Student: This site on the Burkholderia Holliday junction resolvase RecU mixes oily side chains with charged ones. How can an antibody Fv cover the first kind without stranding the second?

The target sequence: MSIVWKDAESEFESFFAPFGKRAHVQRLTDTAYVRGSTGRAASFKDAQPSDYIITLEGTTFYAEVKSTQSEPSFPFSMIKKSQWAAARMVTAAGGHYRFYIRRETTKRWYVVPAVVFITHTAKSIRWHEIDGYLI

The starting Fv: VH: QVQLQQSGTELKKPGASVKISCKATGYTFFYAIFEWIKQRPGHGLEWIGEIKLSNNKTNYNENFKGKATFTANTSSNTVYMQLSSLTSEDSAVYYCARFNLLIGDIYWGQGTLVTVSA VL: DIVMTQSQKFMSTSVGDRVSVTCKASQNIFGSGAWYQEKPGQSPKTLIYSGAERASGVPDRFTGSASGTDFTLTITNVQSEDLAEYFCQQRKYGPYTFGGGTKLEIK

The two are predicted to dock like this:
């Protein structure tokens, strides 16, 4: 028996389909690949601030998608250094940065503003501490 | 932009019922929860309960079970609250509010005044 | 039910001042708080949601913060149009209870 499982980013994008033109979902990619005439391949990556930039009902925000089997906590080690930097800078500028997290043991999603993680002092946050952000 | 339009003022006798509507402008919204709030002078704000527009799942404050009933028409993006067996204590302004599950913001309707008097 | 306490029912301030409206939850709500502004003759308007997220169109002089069970709405450079009643709400555990309100008067 096999279970066909939608990856987290595909499911995340599906959340915005009902909004039609009221939502704009822009995936950000950080891969640059250069294939030169000499036959040498060079690849390098510019870190992106998040997986997506989204405009929904007039509000534009950065969205970072994560998923984990971790229990009882979401580990902050899943957040890249570049994503922490972007989250802090965007928040300090008065912008919006949100984490969209699928808890794989329940298949349920949390929508967590970056400020919640930025102000948390531990290396992880328990799922019950963010139950208020469960969708 | 999102606007919530509630139905107009209601004047009712004790023992009657009333049905208030709340319509969101625009598109069908799968990740919306609509909430109802009661405001009486001197009693502050009371959360009555909520209805999730996508599946009609309701949650009621225990104090309003048997008093308030929520329904929705998802094709018209409209929710309803019915209040039964009205008494003078049901005289209040009733607000609907839309909670967007995807970003967590909350928009309020303009309120509906319900007056119950003999 | 979670009790949300706004111990100051009435506050008076002047244009240009900094003022803080406080709210205490009877138990940990894990940052799941909101702040609303109700101006005379108007319906409530969301200022802060999810503990510290500013709603669209709300000036940056309005700031929300949370520490444990203590929630604070800070208004800097107070303006005359800030004359309103301010309510906190917890949104962690149903029923989603409100504070009793704080009326801000501007001299």

Tutor: All the structures and outcomes here are computed predictions, not measurements. H: and L: mark the binder's heavy and light chains, each numbered sequentially, and residues without a prefix belong to the target. The template is the best design so far.

Student: Are H:F29L and H:L101F predicted to let the binder engage the target more strongly?

Tutor: No, far less strongly, so the start remains the template. In CDR-H3, H:101 rests on I135 as either leucine or phenylalanine, while H:29 in CDR-H1 has no lasting target contact either way. H:Y31 even gains P18, so the contacts don't explain the drop.

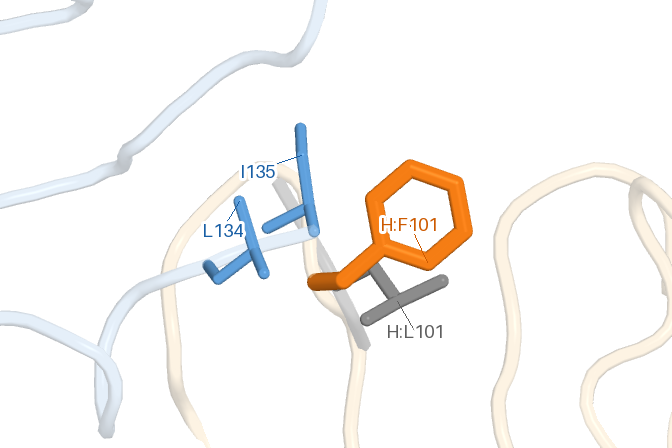
H:L101F beside L134 and I135, with the old side chain gray, the new one orange and target residues blue. In every panel, a dashed line is a polar contact in that particular model; a bond that most other predictions lack is treated as absent in the text.

Student: Could H:Y27D, L:F30Y and L:E53D boost predicted binding?

Tutor: No, it is expected to stay about level, and the template stands. H:27 gives up its contact with R22 and puts a negative charge near E57. The other changes are conservative: L:Y30 still lies against E129, and L:D53 keeps the salt bridge to R98 and the packing against H96, though not the hydrogen bond to it.

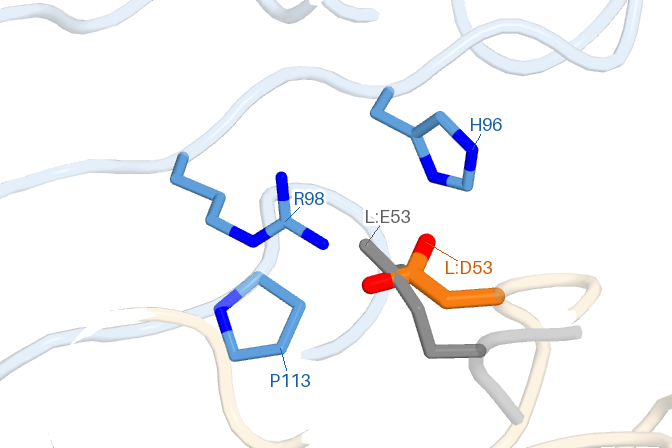
L:E53D with H96, R98 and P113.

Student: Do H:T28N, H:I33S and L:F30V reduce the modelled affinity?

Tutor: No, they raise it, and this variant becomes the template. H:N28 settles against P18, which threonine only grazes. L:V30 loses the phenylalanine's contact with E129 and just brushes T119, while H:33 makes no regular contact before or after. The fit at P18 may help, but no single change can be credited.

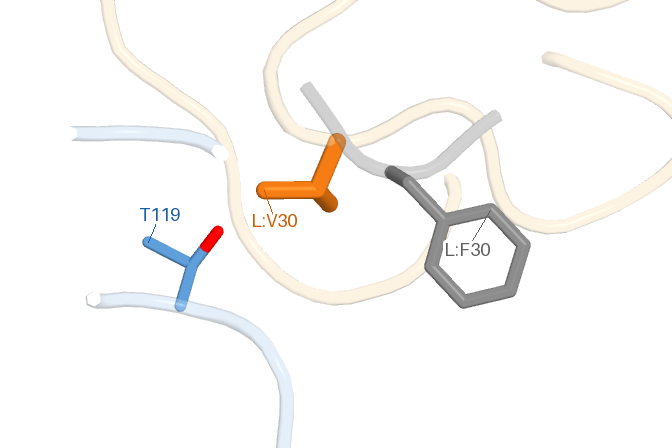
L:F30V near T119, with the old binder laid onto the new pose.

Student: Where does a variant with H:R98I and L:E53N stand relative to the template?

Tutor: Behind it in predicted binding, so neither change is kept. H:I98 cannot form the arginine's salt bridge to E57. L:N53 still touches H96, but loses the hydrogen bond to it and the salt bridge to the target's R98. The lost charge pairs probably outweigh new packing by L:V30 on V116 and H120 and by L:S32 on Y133.

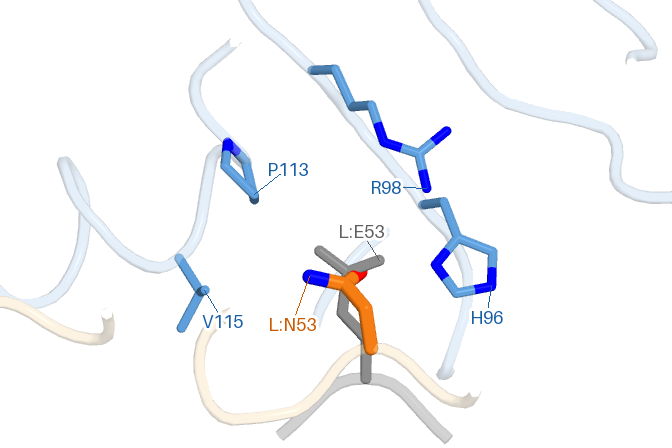
L:E53N with H96, R98, P113 and V115.

Student: Will H:G104H make the modelled binder engage more strongly?

Tutor: Yes, more strongly, and it joins the template. Glycine at this CDR-H3 position has no stable hold on the target. Histidine lies against V111, P113 and Y133 and hydrogen-bonds to the V111 backbone. As the only change, it earns the credit, probably because its ring can both cover nonpolar surface and satisfy a polar backbone group.

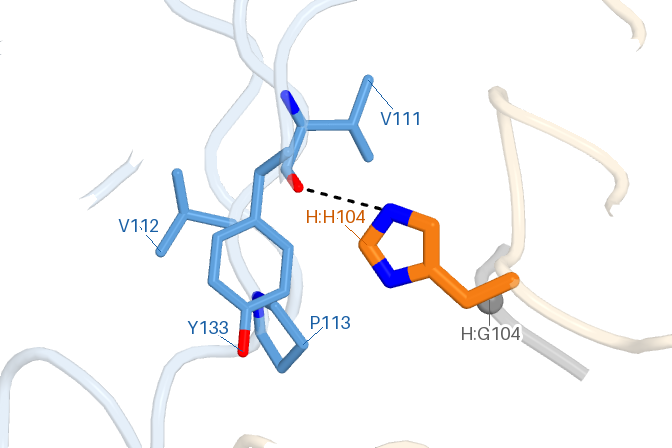
H:G104H with V111, V112, P113 and Y133.

Student: Could H:Y27F, H:L101Q and H:H104W improve the computed binding?

Tutor: No, they are predicted to reduce it greatly, and are dropped. H:F27 keeps the tyrosine's contact with E57 but loses F19 and R22. H:Q101 still meets I135, now offering a polar amide to a hydrocarbon. H:W104 retains Y133 but loses V111, P113 and the backbone hydrogen bond, perhaps because it is too bulky. Any of these could contribute, despite new hydrogen bonds from H:G26 to R22 and from H:N28 to the P18 backbone.

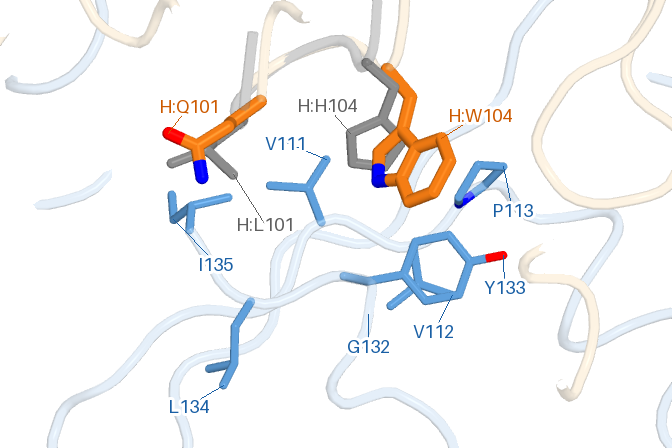
H:H104W and H:L101Q with V111, P113, Y133 and I135.

Student: Do H:N100L and L:G31L lower the expected affinity?

Tutor: No, they raise it, and both are carried forward. H:L100 reaches F19 and L56, where asparagine has no consistent partner. In CDR-L1, L:L31 keeps the backbone hydrogen bond to Y133 and adds packing against V116. Burying more oily surface is a plausible reason, but the pose also shifts. H:R98 regains its salt bridge to E57, H:L102 reaches I135 and H:H104 bonds to the L134 backbone, while H:Y31, H:K52 and H:I103 give up contacts.

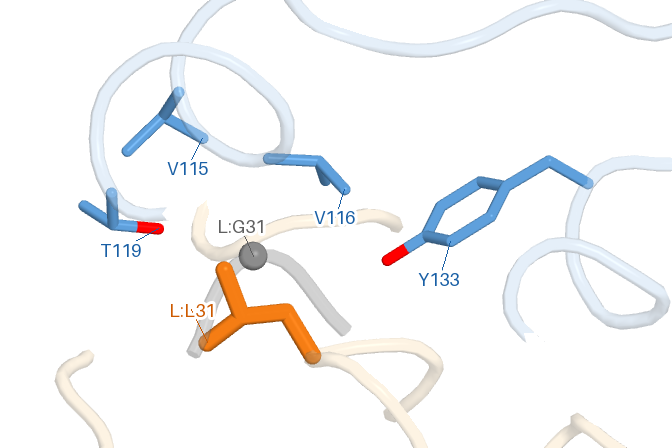
L:G31L with V115, V116, T119 and Y133.

Student: How does a variant with L:S32N and L:A52I compare with the template?

Tutor: Its predicted binding falls behind, so the template stays. L:N32 keeps the serine's hydrogen bonds to G132 and Y133 but no longer nestles against G132. L:I52 in CDR-L2 gains V115, yet H:L102 loses I135, H:H104 its bond to L134, and L:K92 its contact with G132. The larger side chains may disturb the fit along the target's terminal loop.

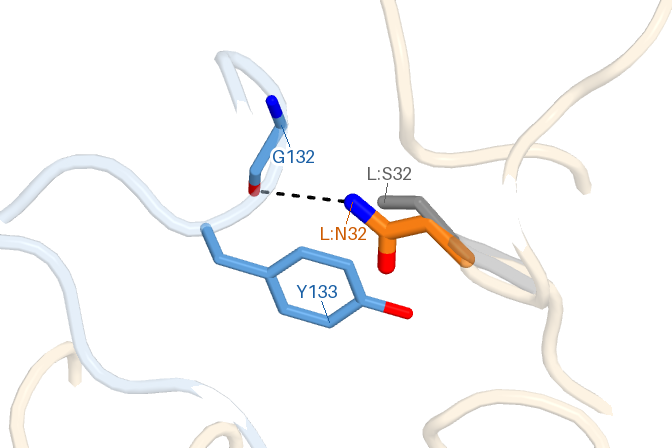
L:S32N beside G132 and Y133.

Student: Should we expect stronger engagement from H:F30K, L:I29T and L:S32N?

Tutor: No, the prediction is far weaker, and none is kept. H:K30 loses the phenylalanine's packing against P18, while L:29 has no persistent contact in either form. This time L:N32 only leans on Y133, without the serine's hydrogen bonds, and CDR-H3 loses contacts with R98, L134 and I135. Both variants carrying L:S32N fall behind, which suggests serine fits better, though neither isolates it.

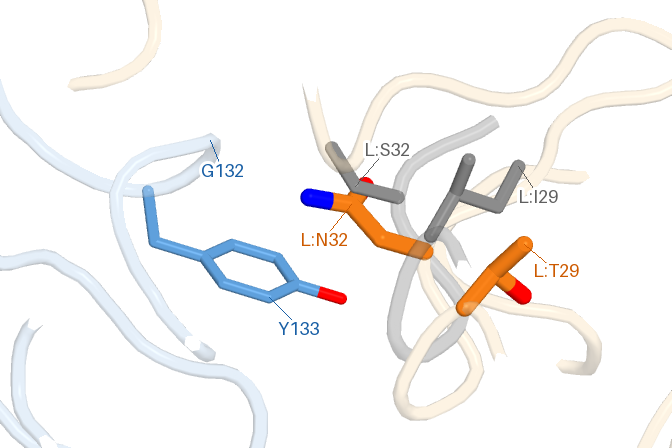
L:S32N and L:I29T with G132 and Y133.

Student: Could H:L102A, L:L31I and L:S50A boost modelled binding?

Tutor: No, it likely falls a long way, and the template holds. The variant cannot be placed reliably on the target, so its contacts are unknown. In the template, H:L102 sits among F15, F16, F19 and I135, with a backbone hydrogen bond to Y100; L:L31 covers V116, and L:S50 only skims P113 and Y133. Alanine would leave much of that aromatic cluster uncovered, making H:L102A a natural suspect, but the other changes may share the blame.

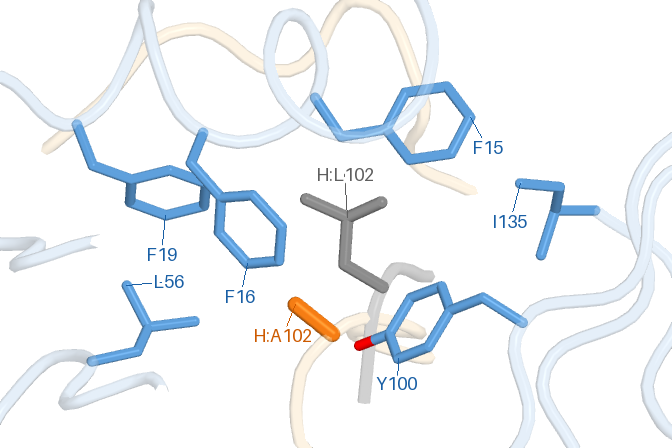
H:L102A with F15, F16, F19, L56, Y100 and I135.

Student: Do H:R98Y, H:L100I and H:I103G reduce predicted affinity?

Tutor: Yes, sharply, so they are set aside. H:Y98 loses the salt bridge to E57, and H:I100 keeps F19 but not L56. H:I103 fits against L56, F61 and R98, whereas glycine scarcely reaches L56 and R98. Giving up a charge pair and nonpolar packing together probably accounts for the fall.

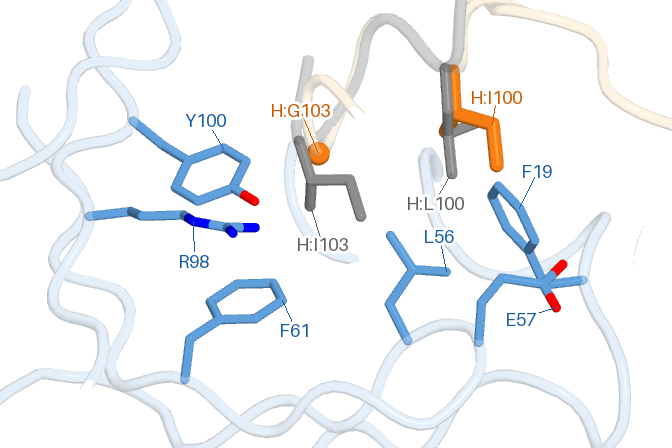
H:I103G and H:L100I with F19, L56, E57, F61 and R98.

Student: Where does L:K92H stand against the template?

Tutor: Behind it in computed binding, so lysine stays. This CDR-L3 residue trades contact with G132 for E129, and the effects spread to the heavy chain. H:R98 loses its salt bridge, H:L100 loses L56 and H:L102 loses I135, although H:Y27 gains E57 and H:L102 adds packing against Y100. Histidine may nudge the whole binder into a poorer fit.

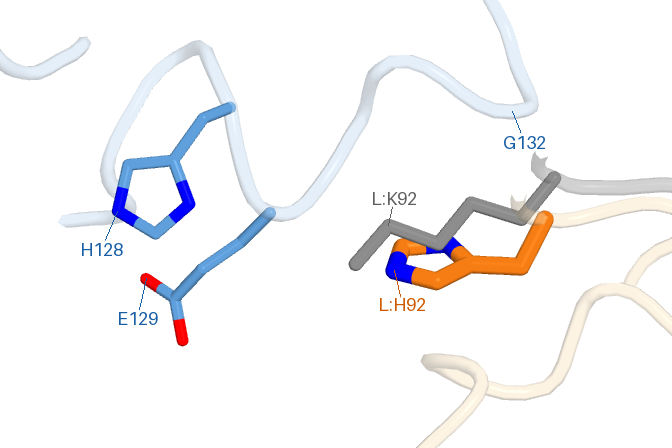
L:K92H with H128, E129 and G132.

Student: Will H:Y31F and H:L100I strengthen the predicted engagement?

Tutor: No, they weaken it, and the template is unchanged. H:31 meets F15 with or without its hydroxyl, but H:I100 loses both F19 and L56. The E57 salt bridge and H:L102's contact with I135 also go, and H:H104 switches its hydrogen bond from L134 to V111. Isoleucine misses L56 in both variants that carry it, so its branch near the backbone may suit this spot poorly, though it is never tested alone.

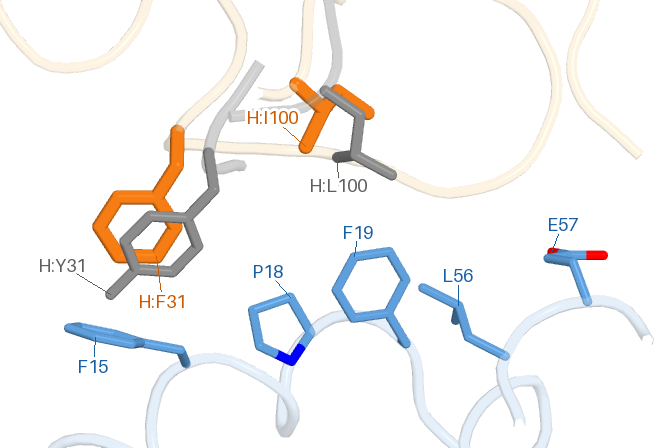
H:Y31F and H:L100I with F15, P18, F19, L56 and E57.

Student: Could H:N56G increase the expected binding?

Tutor: No, it likely stays level, and the change is not adopted. Neither residue at this CDR-H2 position holds on to the target, which may be why the side chain matters little.

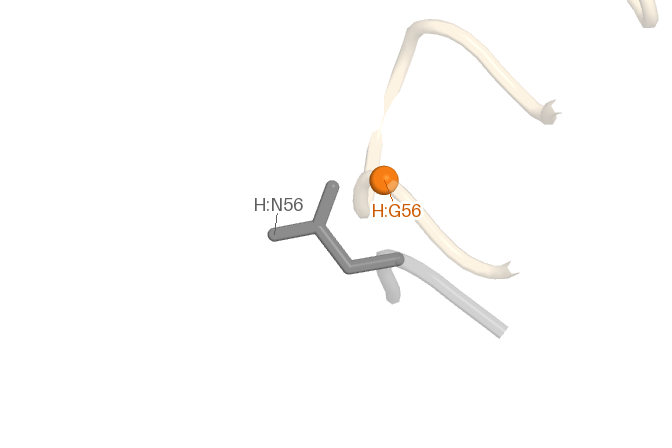
H:N56G, with no target residue close enough to draw.

Student: Which design is best overall?

Tutor: The template carrying H:T28N, H:I33S, H:N100L, H:G104H, L:F30V and L:G31L. It is predicted to bind far better than the start, with a confidently modelled interface.

Its sequence: VH: QVQLQQSGTELKKPGASVKISCKATGYNFFYASFEWIKQRPGHGLEWIGEIKLSNNKTNYNENFKGKATFTANTSSNTVYMQLSSLTSEDSAVYYCARFLLLIHDIYWGQGTLVTVSA VL: DIVMTQSQKFMSTSVGDRVSVTCKASQNIVLSGAWYQEKPGQSPKTLIYSGAERASGVPDRFTGSASGTDFTLTITNVQSEDLAEYFCQQRKYGPYTFGGGTKLEIK

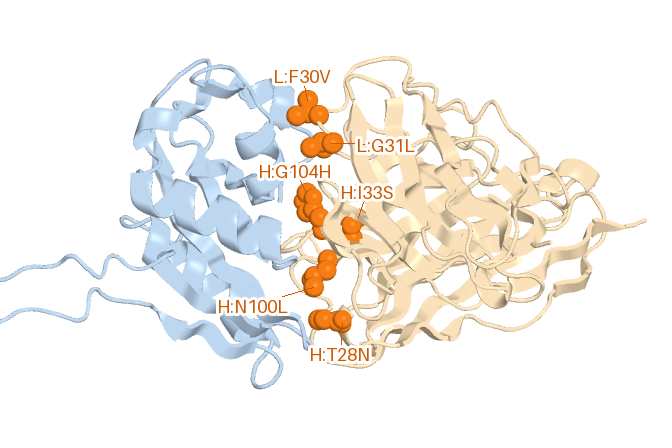
The final complex, with the target pale blue, the binder pale orange and side chains that differ from the start as orange spheres.

Student: So what does this target want from a binder?

Tutor: The predictions favor an aliphatic CDR-H3: H:L100 on F19 and L56, H:L101 on I135, H:L102 among F15, F16 and F19, and H:I103 against L56, F61 and R98. Next to these they favor histidine at H:104, which packs against V111 and Y133 while bonding to target backbone, and is the only gain traced to a single change.

In the light chain, they favor leucine at L:31 over V116, a small serine at L:32 bonding to G132 and Y133, and lysine over histidine at L:92. Opposite charges complete the fit, with H:R98 facing E57 and an acid at L:53 facing the target's R98.

They disfavor trimming the CDR-H3 side chains, removing those charge pairs, isoleucine at H:100, and extra bulk at H:104 or L:32, although each of these warnings rests on variants with several changes at once.